# Tuning a nanobody against the cold shock-like protein CspA

Our starting design is a 126-residue nanobody that sits mainly on the loops of CspA, a cold shock-like protein from Bordetella parapertussis. Every structure here is a computed model, and every binding outcome is a prediction rather than a measurement.

The target: METGVVKWFNAEKGYGFITPEAGGKDLFAHFSEIQANGFKSLEENQRVSFVTAMGPKGPQATKIQIL

The starting binder: EVQLVESGGGVVQPGGSLRLSCAASGFTFSEYAMHWVRQAPGKGPEWVSSIYTYEDGTLYADSVKGRFTISRDNSKNTLYLQMNSLRPEDTALYYCARTIYVPLPGGRTKAEIGYSSQGTLVTVSS

The two are predicted to dock like this:
């Protein structure tokens, strides 16, 4: 499990990117991986925990939890 | 000006089906995520479903998952909610909504579901 900060998230499209605190490239973040109730969205500079996994478009953040 | 007009509500027996429509105007419909929200008598608003603009991704409340299907037709500026296997607890005023952005400290914004319309009444009773 890793931590990072939301770089940006487009609430209309349902995706964005997370910058890992440990370094490395920004990770794709899709709404379906957000562990929250109701309408799923993230906010710029929000701190999150996640698991990196390989997705259809390359590495992505999964099991995203807002901290 | 933004306008959302719901239709398709009515009285139906338990186990029945209804299809709600939401006609949108006054904004570029295809650029916005759209939502259905319901409010049962004497209760607060309850989020039902959302549809995003990227690959028409969908999301449902657990209470309706498997029974309701949200969809959109961008060529007609219309949002839909297909409701199957209706139960008495689905009785509510249903309204569609657009995403809005609310200010946060530090000049950022939070995406929320906006108020938009009068709704269409769905009553499920025997």
């Amino acid at each position: 499990m890793e931590t990072g900060v939301v770089k940006w998230f487009n609430a209309e499209k349902g995706y964005g990117f997370i910058t890992p605190e440990a370094g490395g490239k920004d990770l794709f973040a899709h709404f379906s991986e957000i562990q929250a109730n109701g309408f799923k969205s993230l906010e710029e500079n929000q701190r999150v925990s996640f698991v990196t996994a390989m997705g259809p478009k390359g590495p992505q953040a999964t099991k995203i939890q807002i901290l | 000006e933004v306008q959302l007009v719901e239709s398709g509500g009515g009285v139906v027996q338990p186990g029945g089906s209804l299809r709600l429509s939401c006609a949108a105007s006054g904004f570029t419909f295809s650029e916005y995520a759209m939502h259905w929200v319901r409010q049962a008598p004497g209760k607060g608003p309850e989020w039902v479903s959302s549809i995003y603009t990227y690959e028409d991704g969908t999301l449902y409340a657990d209470s309706v998952k498997g029974r309701f299907t949200i969809s959109r037709d961008n060529s007609k500026n219309t949002l839909y909610l297909q409701m199957n296997s209706l139960r008495p607890e689905d009785t509510a005023l249903y309204y569609c909504a657009r995403t809005i952005y609310v200010p946060l400290p530090g000049g950022r914004t939070k995406a929320e579901i906006g108020y938009s319309s009068q709704g269409t009444l769905v009553t499920v009773s025997s």

Numbering runs sequentially along each chain, not by an antibody scheme. The binder's Tyr32, Ala33, Thr53, Thr99 and Tyr101 gather around the target's Glu12, while its His35, Trp47 and Ile113 meet the target's Phe39. Binder Tyr52 touches both. Nearby, binder Leu59 lies against target Phe31 and Lys40, and binder Lys110 against target Glu43.

Each mutant is made from the best design so far, which we call the working design.

## 1. S50M

We begin with binder Ser50, which only grazes target Phe39. For S50M, the prediction is greatly weakened binding relative to the working design. Methionine rests against Phe39, but binder Trp47 and Tyr52 lose contact with that ring. The longer side chain probably crowds out its aromatic neighbours.

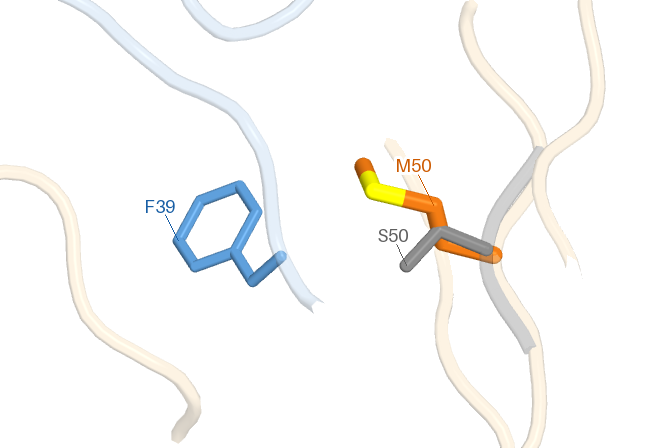
S50M beside target Phe39, with the old side chain in gray, the new one in orange and target residues in blue. Each close-up shows one of several predicted models, with close polar atoms joined by dashes; the text follows the consensus of the predictions, so the two can differ.

## 2. A33K

Binder Ala33 touches target Glu12 and hydrogen-bonds to it through the backbone. With A33K, the binder is predicted to underperform the working design by a wide margin. No reliable pose emerges. Lysine could in principle pair with glutamate, but there seems to be too little room.

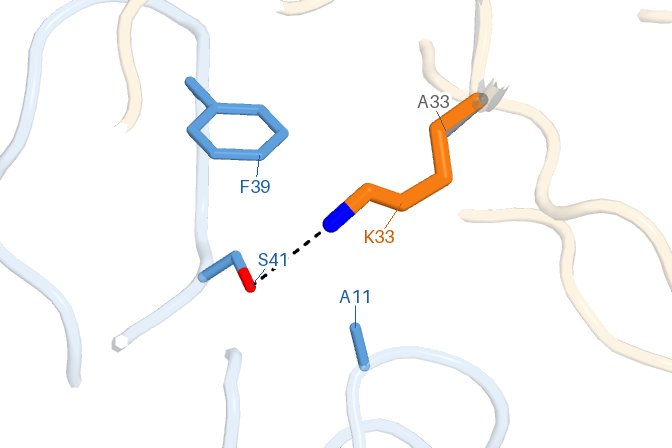
A33K, with the earlier binder overlaid on the new pose and target Ala11, Phe39 and Ser41 drawn.

## 3. Y101N

Binder Tyr101 leans on target Glu12 and hydrogen-bonds to it. Given Y101N, we expect the mutant to fall short of the working design. Asparagine keeps no lasting contact with the target, presumably because it cannot reach as far.

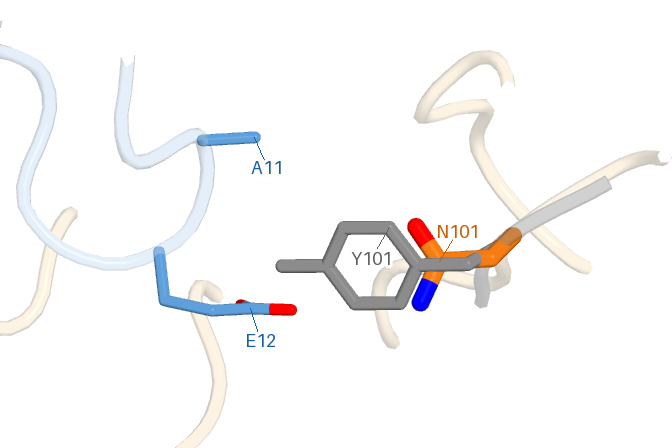
Y101N near target Ala11 and Glu12.

## 4. L59Q

Binder Leu59 lies against target Phe31 and Lys40. The prediction for L59Q places it below the working design. Glutamine touches the same two residues, so its contacts explain little. A polar amide may simply suit an aromatic ring and lysine's hydrocarbon stem less well.

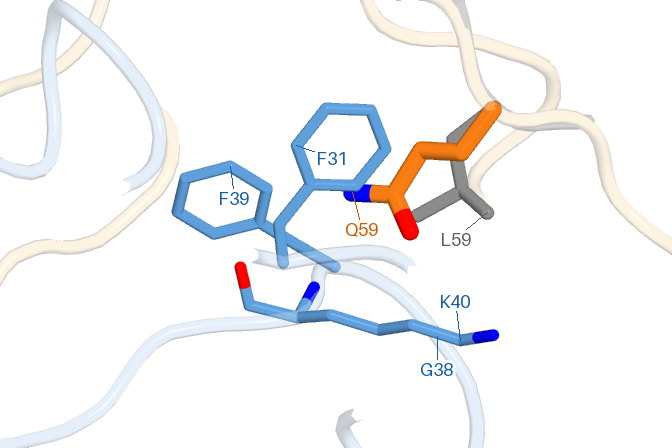
L59Q among target Phe31, Gly38, Phe39 and Lys40.

## 5. Y52W

Binder Tyr52 touches target Glu12, Lys13, Gly14, Phe31 and Phe39, and hydrogen-bonds to the Lys40 backbone. With Y52W, we get a weaker predicted binder than the working design. Tryptophan bonds to the backbone of target Ala11 instead and gives up Glu12 and Phe39. The larger ring apparently cannot reproduce tyrosine's fit.

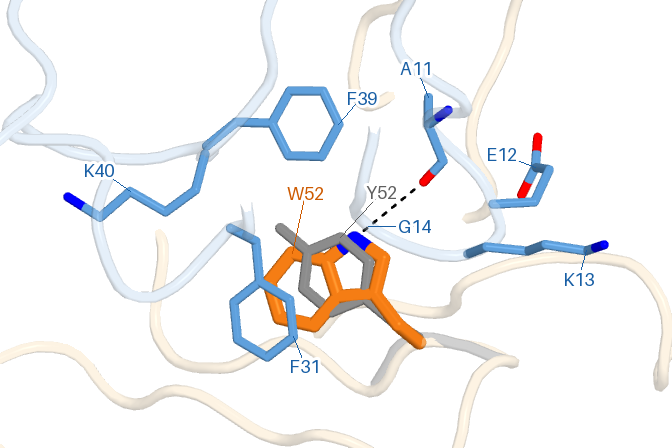
Y52W with target Ala11 through Gly14, Phe31, Phe39 and Lys40.

## 6. T53Q and Y54I

Binder Thr53 hydrogen-bonds to the backbone of target Glu12, while binder Tyr54 touches target Lys13 and Tyr15 and bonds to Lys57. The mutant carrying T53Q and Y54I should, by prediction, bind less tightly than the working design.

Gln53 brushes Lys13 and keeps the backbone-to-backbone bond, but loses the side-chain bond. Ile54 finds no stable partner, and binder Glu55 loses its salt bridge to Lys57. Either mutation could be responsible.

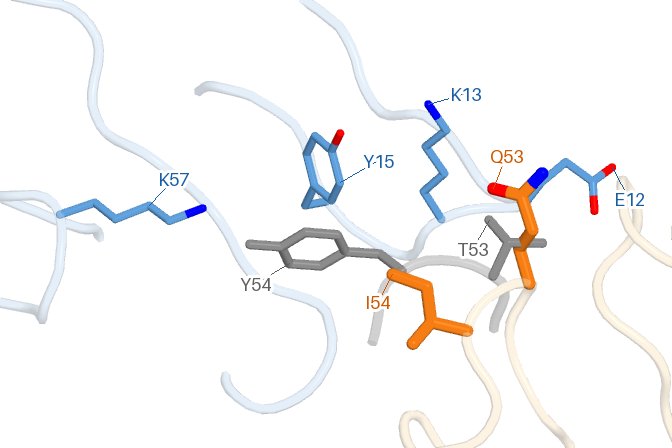
T53Q and Y54I near target Glu12, Lys13, Tyr15 and Lys57.

## 7. Y52G

Y52G removes the binder ring that spans target Glu12 and Phe39. The computed verdict is severely weakened binding relative to the working design. The binder can no longer be placed with confidence, which suggests that this tyrosine anchors the interface.

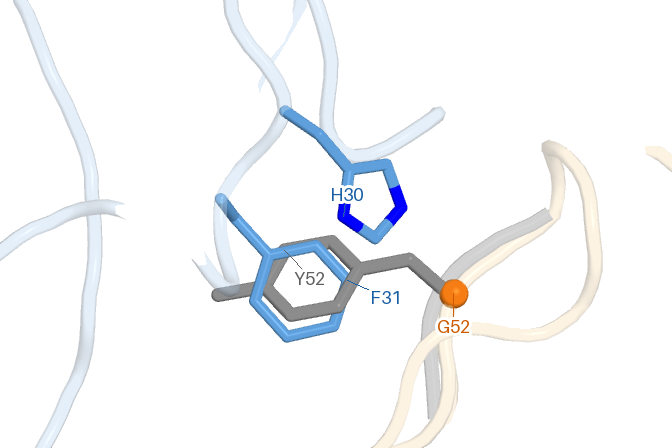
Y52G, with the earlier binder overlaid on the new pose and target His30 and Phe31 drawn.

## 8. T53S

Binder Thr53 touches target Glu12 and holds its backbone through both main chain and side chain. With T53S, the binder is predicted to outperform the working design slightly, and we carry the mutation forward.

Serine keeps both hydrogen bonds. Binder Ser50 now settles against target Phe39, although binder Tyr54 and Glu55 lose their links to target Lys57. Shedding a methyl group while keeping the hydroxyl may ease the fit a little.

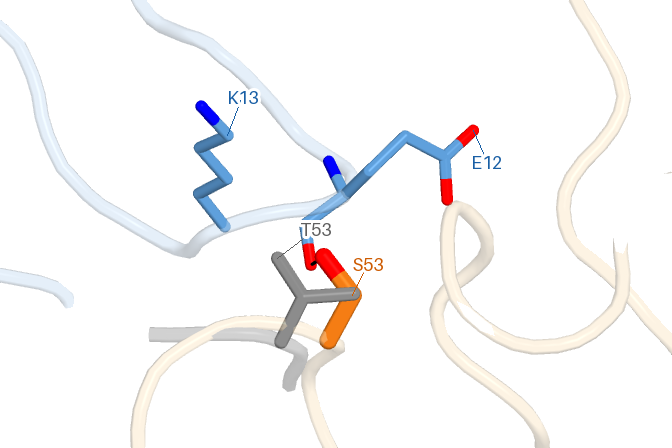
T53S beside target Glu12 and Lys13.

## 9. P105G

Binder Pro105 has no persistent contact with the target. Given P105G, the mutant is expected to roughly equal the working design, so proline stays. Glycine also remains free of the target. Elsewhere, binder Thr99 gains a hydrogen bond to target Glu12 and binder Leu104 meets target Glu43, but added loop flexibility may offset such gains.

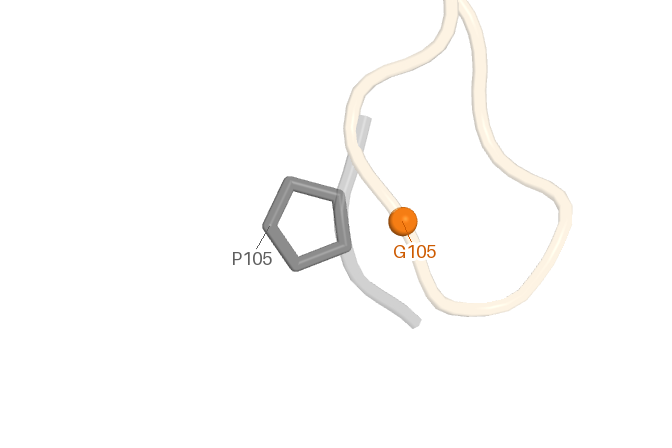
P105G, with no target residue near enough to draw.

## 10. L59Y

Binder Leu59 now touches target Phe31, Phe39 and Lys40. The prediction for L59Y places it far below the working design. Tyrosine keeps those partners and adds hydrogen bonds to the backbone of target Ala36 and Gly38, while binder Ser50 loses Phe39. The contacts do not explain so large a drop, though the extra bulk may strain the fit.

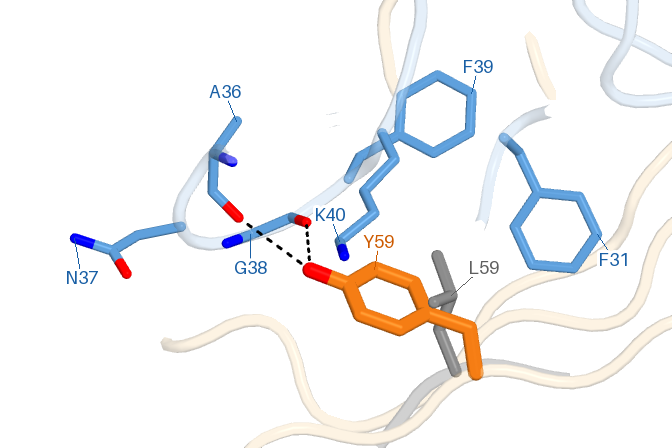
L59Y with target Phe31 and Ala36 through Lys40.

## 11. S50W

Binder Ser50 rests against target Phe39. With S50W, we get a much weaker predicted binder than the working design, and its pose is uncertain. As with methionine, the likely trouble is a large side chain in a small space.

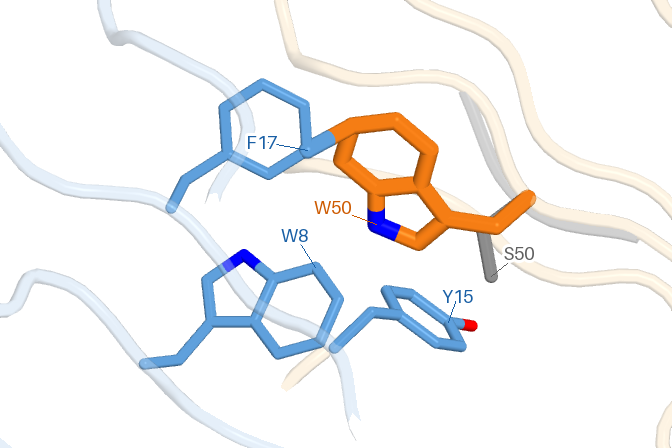
S50W, with the earlier binder overlaid on the new pose and target Trp8, Tyr15 and Phe17 drawn.

## 12. Y32S and Y101R

Binder Tyr32 and Tyr101 both touch target Glu12, and Tyr101 also hydrogen-bonds to it and meets target Ala11. The mutant with Y32S and Y101R should, as modelled, bind more tightly than the working design. We keep both mutations.

Ser32 hardly reaches Glu12. Arg101 forms a salt bridge with target Glu43, which also gains a hydrogen bond from the backbone of binder Ala111. That foothold plausibly helps, but this mutant cannot separate the two contributions.

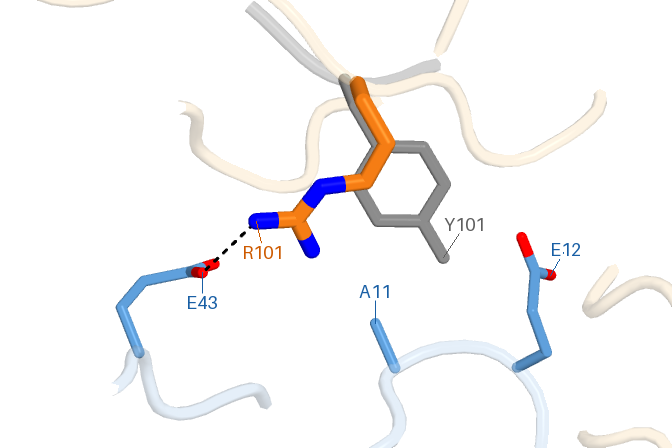
Y101R with target Ala11, Glu12 and Glu43.

## 13. A111E

Binder Ala111 supplies that backbone bond to target Glu43. For A111E, the prediction is sharply weakened binding relative to the working design. The new glutamate touches target Ala11, but both the backbone bond and binder Arg101's salt bridge disappear. Repulsion between Glu111 and Glu43 is the likely cause.

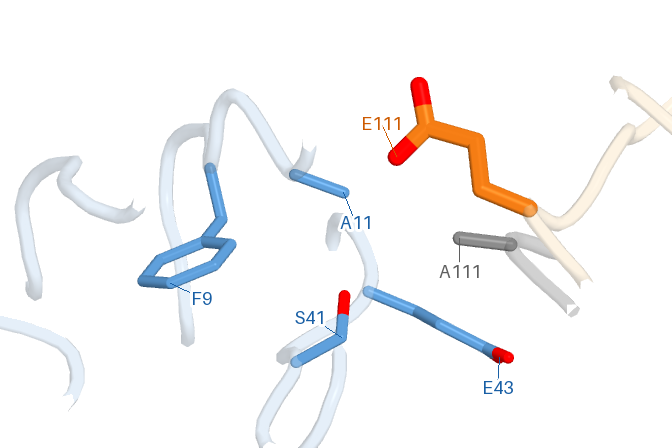
A111E among target Phe9, Ala11, Ser41 and Glu43.

## 14. S53D

Binder Ser53 holds the backbone of target Glu12. With S53D, the binder is predicted to underperform the working design badly. Aspartate keeps the main-chain bond and gains a salt bridge to target Lys13, yet loses the side-chain hydrogen bond. Trading a hydroxyl donor for a negative charge beside Glu12 probably costs more than the bridge returns.

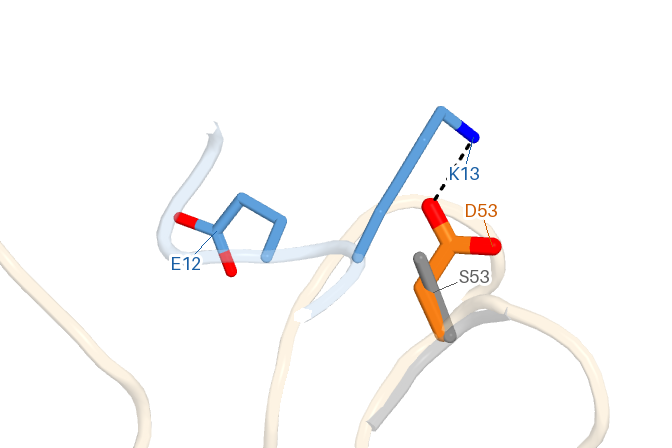
S53D beside target Glu12 and Lys13.

## 15. S32K and S53T

Binder Ser32 only skims target Glu12, while binder Ser53 bonds to its backbone. Given S32K and S53T, we expect the mutant to about match the working design, so both serines stay. Lys32 forms a salt bridge with Glu12, and Thr53 preserves the hydrogen bonds. The bridge may be worth little, or the returning threonine may cancel a small gain.

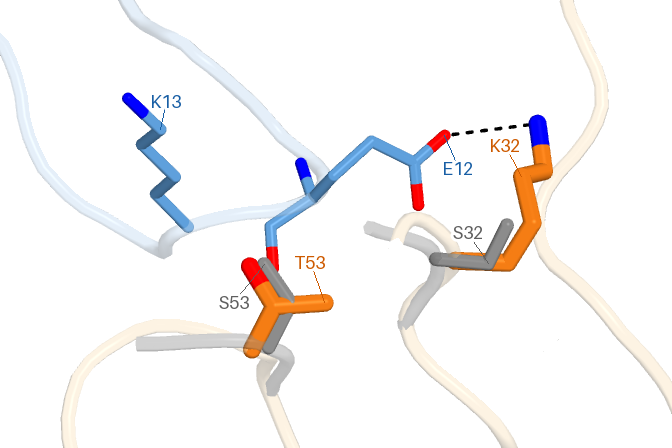
S32K and S53T near target Glu12 and Lys13.

## 16. S53W

S53W replaces the binder hydroxyl that bonds to target Glu12 with a large ring system. The prediction places it far below the working design. No dependable pose is found, probably because tryptophan cannot fit where the two backbones come so close.

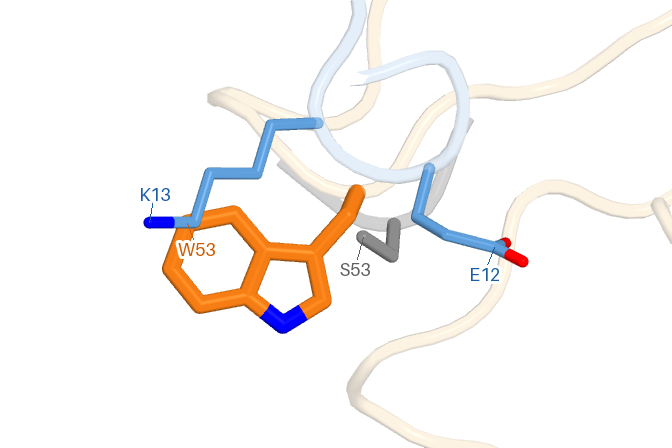
S53W beside target Glu12 and Lys13.

## 17. I113R

Binder Ile113 now makes only glancing contact with target Phe39. With I113R, we get a far weaker predicted binder than the working design. Arginine presses against Phe39, while binder Ala33 and Tyr52 lose it. A long, charged side chain seems to disturb the packing around this ring.

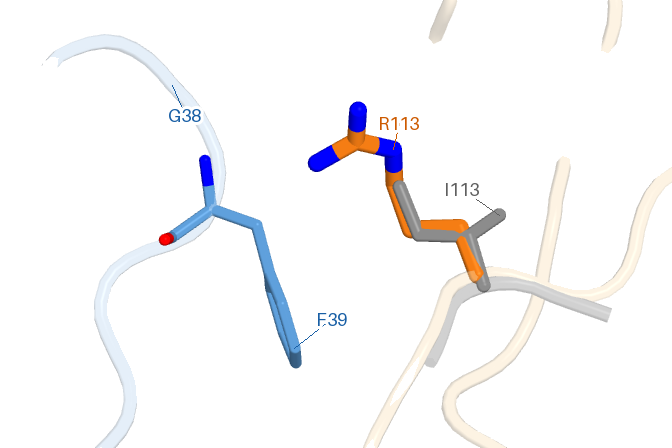
I113R near target Gly38 and Phe39.

## 18. R101G

Binder Arg101 makes the salt bridge to target Glu43. The R101G mutant should, by prediction, bind less tightly than the working design. Glycine has no steady partner, and binder Ala111 loses its bond to Glu43. Binder Arg108 bridges to that glutamate instead, apparently without making up the loss. Here we have evidence that Arg101 itself contributes.

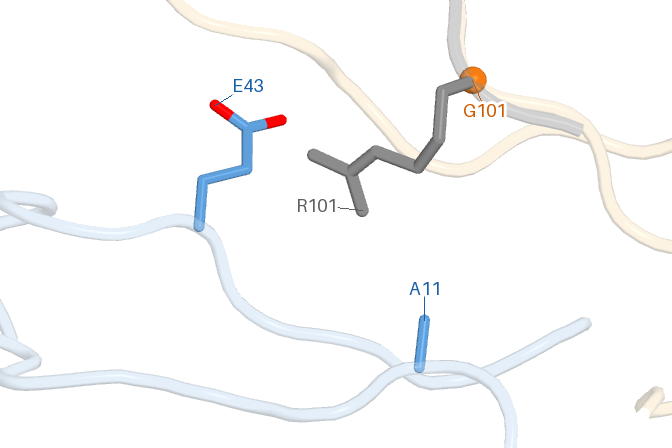
R101G with target Ala11 and Glu43.

## 19. E112G

Binder Glu112 has no sustained contact with the target. For E112G, the prediction is improved binding relative to the working design, and we keep it. Glycine makes no steady contact either, so the contacts offer no explanation. It may help to remove a negative charge from the loop facing target Glu43, or to free that loop's backbone.

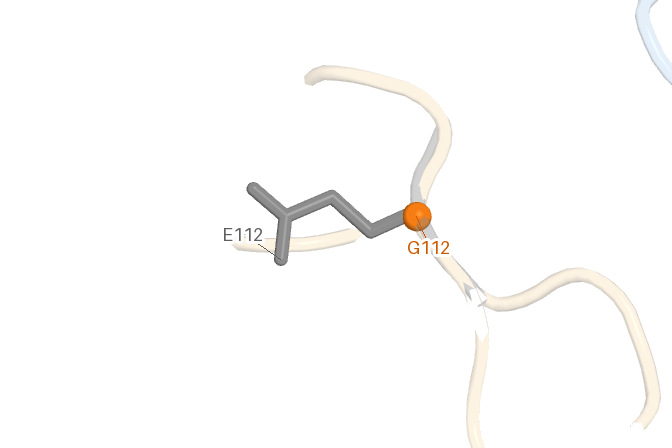
E112G, with no target residue close enough to show.

## The final design and what this target wants

The best design overall carries Y32S, T53S, Y101R and E112G. It is predicted to bind far better than the starting design, and its interface is modelled with confidence.

The final binder: EVQLVESGGGVVQPGGSLRLSCAASGFTFSESAMHWVRQAPGKGPEWVSSIYSYEDGTLYADSVKGRFTISRDNSKNTLYLQMNSLRPEDTALYYCARTIRVPLPGGRTKAGIGYSSQGTLVTVSS

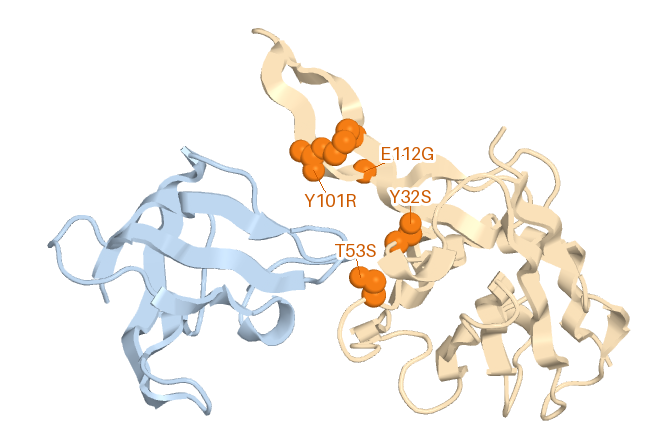
The whole final complex, with the target in pale blue, the binder in pale orange and side chains that differ from the start as orange spheres.

Around target Glu12, the predictions favor small binder residues that allow close hydrogen bonding: alanine at 33, and serine or, nearly as good, threonine at 53. They favor tyrosine at binder position 52, linking target Lys13 and Gly14 to Phe31, Phe39 and Lys40. Binder Tyr54 covers target Lys13, Tyr15 and Lys57, though it is never tested alone.

Around target Phe39, alongside binder His35 and Trp47, they favor a small serine at 50 and a medium-sized, nonpolar leucine at 59. Facing target Glu43, they favor binder arginine at 101, a backbone bond from Ala111, and glycine over glutamate at 112.

The predictions warn against bulk at binder positions 33, 50 and 53, acids at 53 and 111, and arginine at 113. On this target, a new contact is seldom predicted to pay when it disturbs the backbone bonds to Glu12 or the packing around Phe39.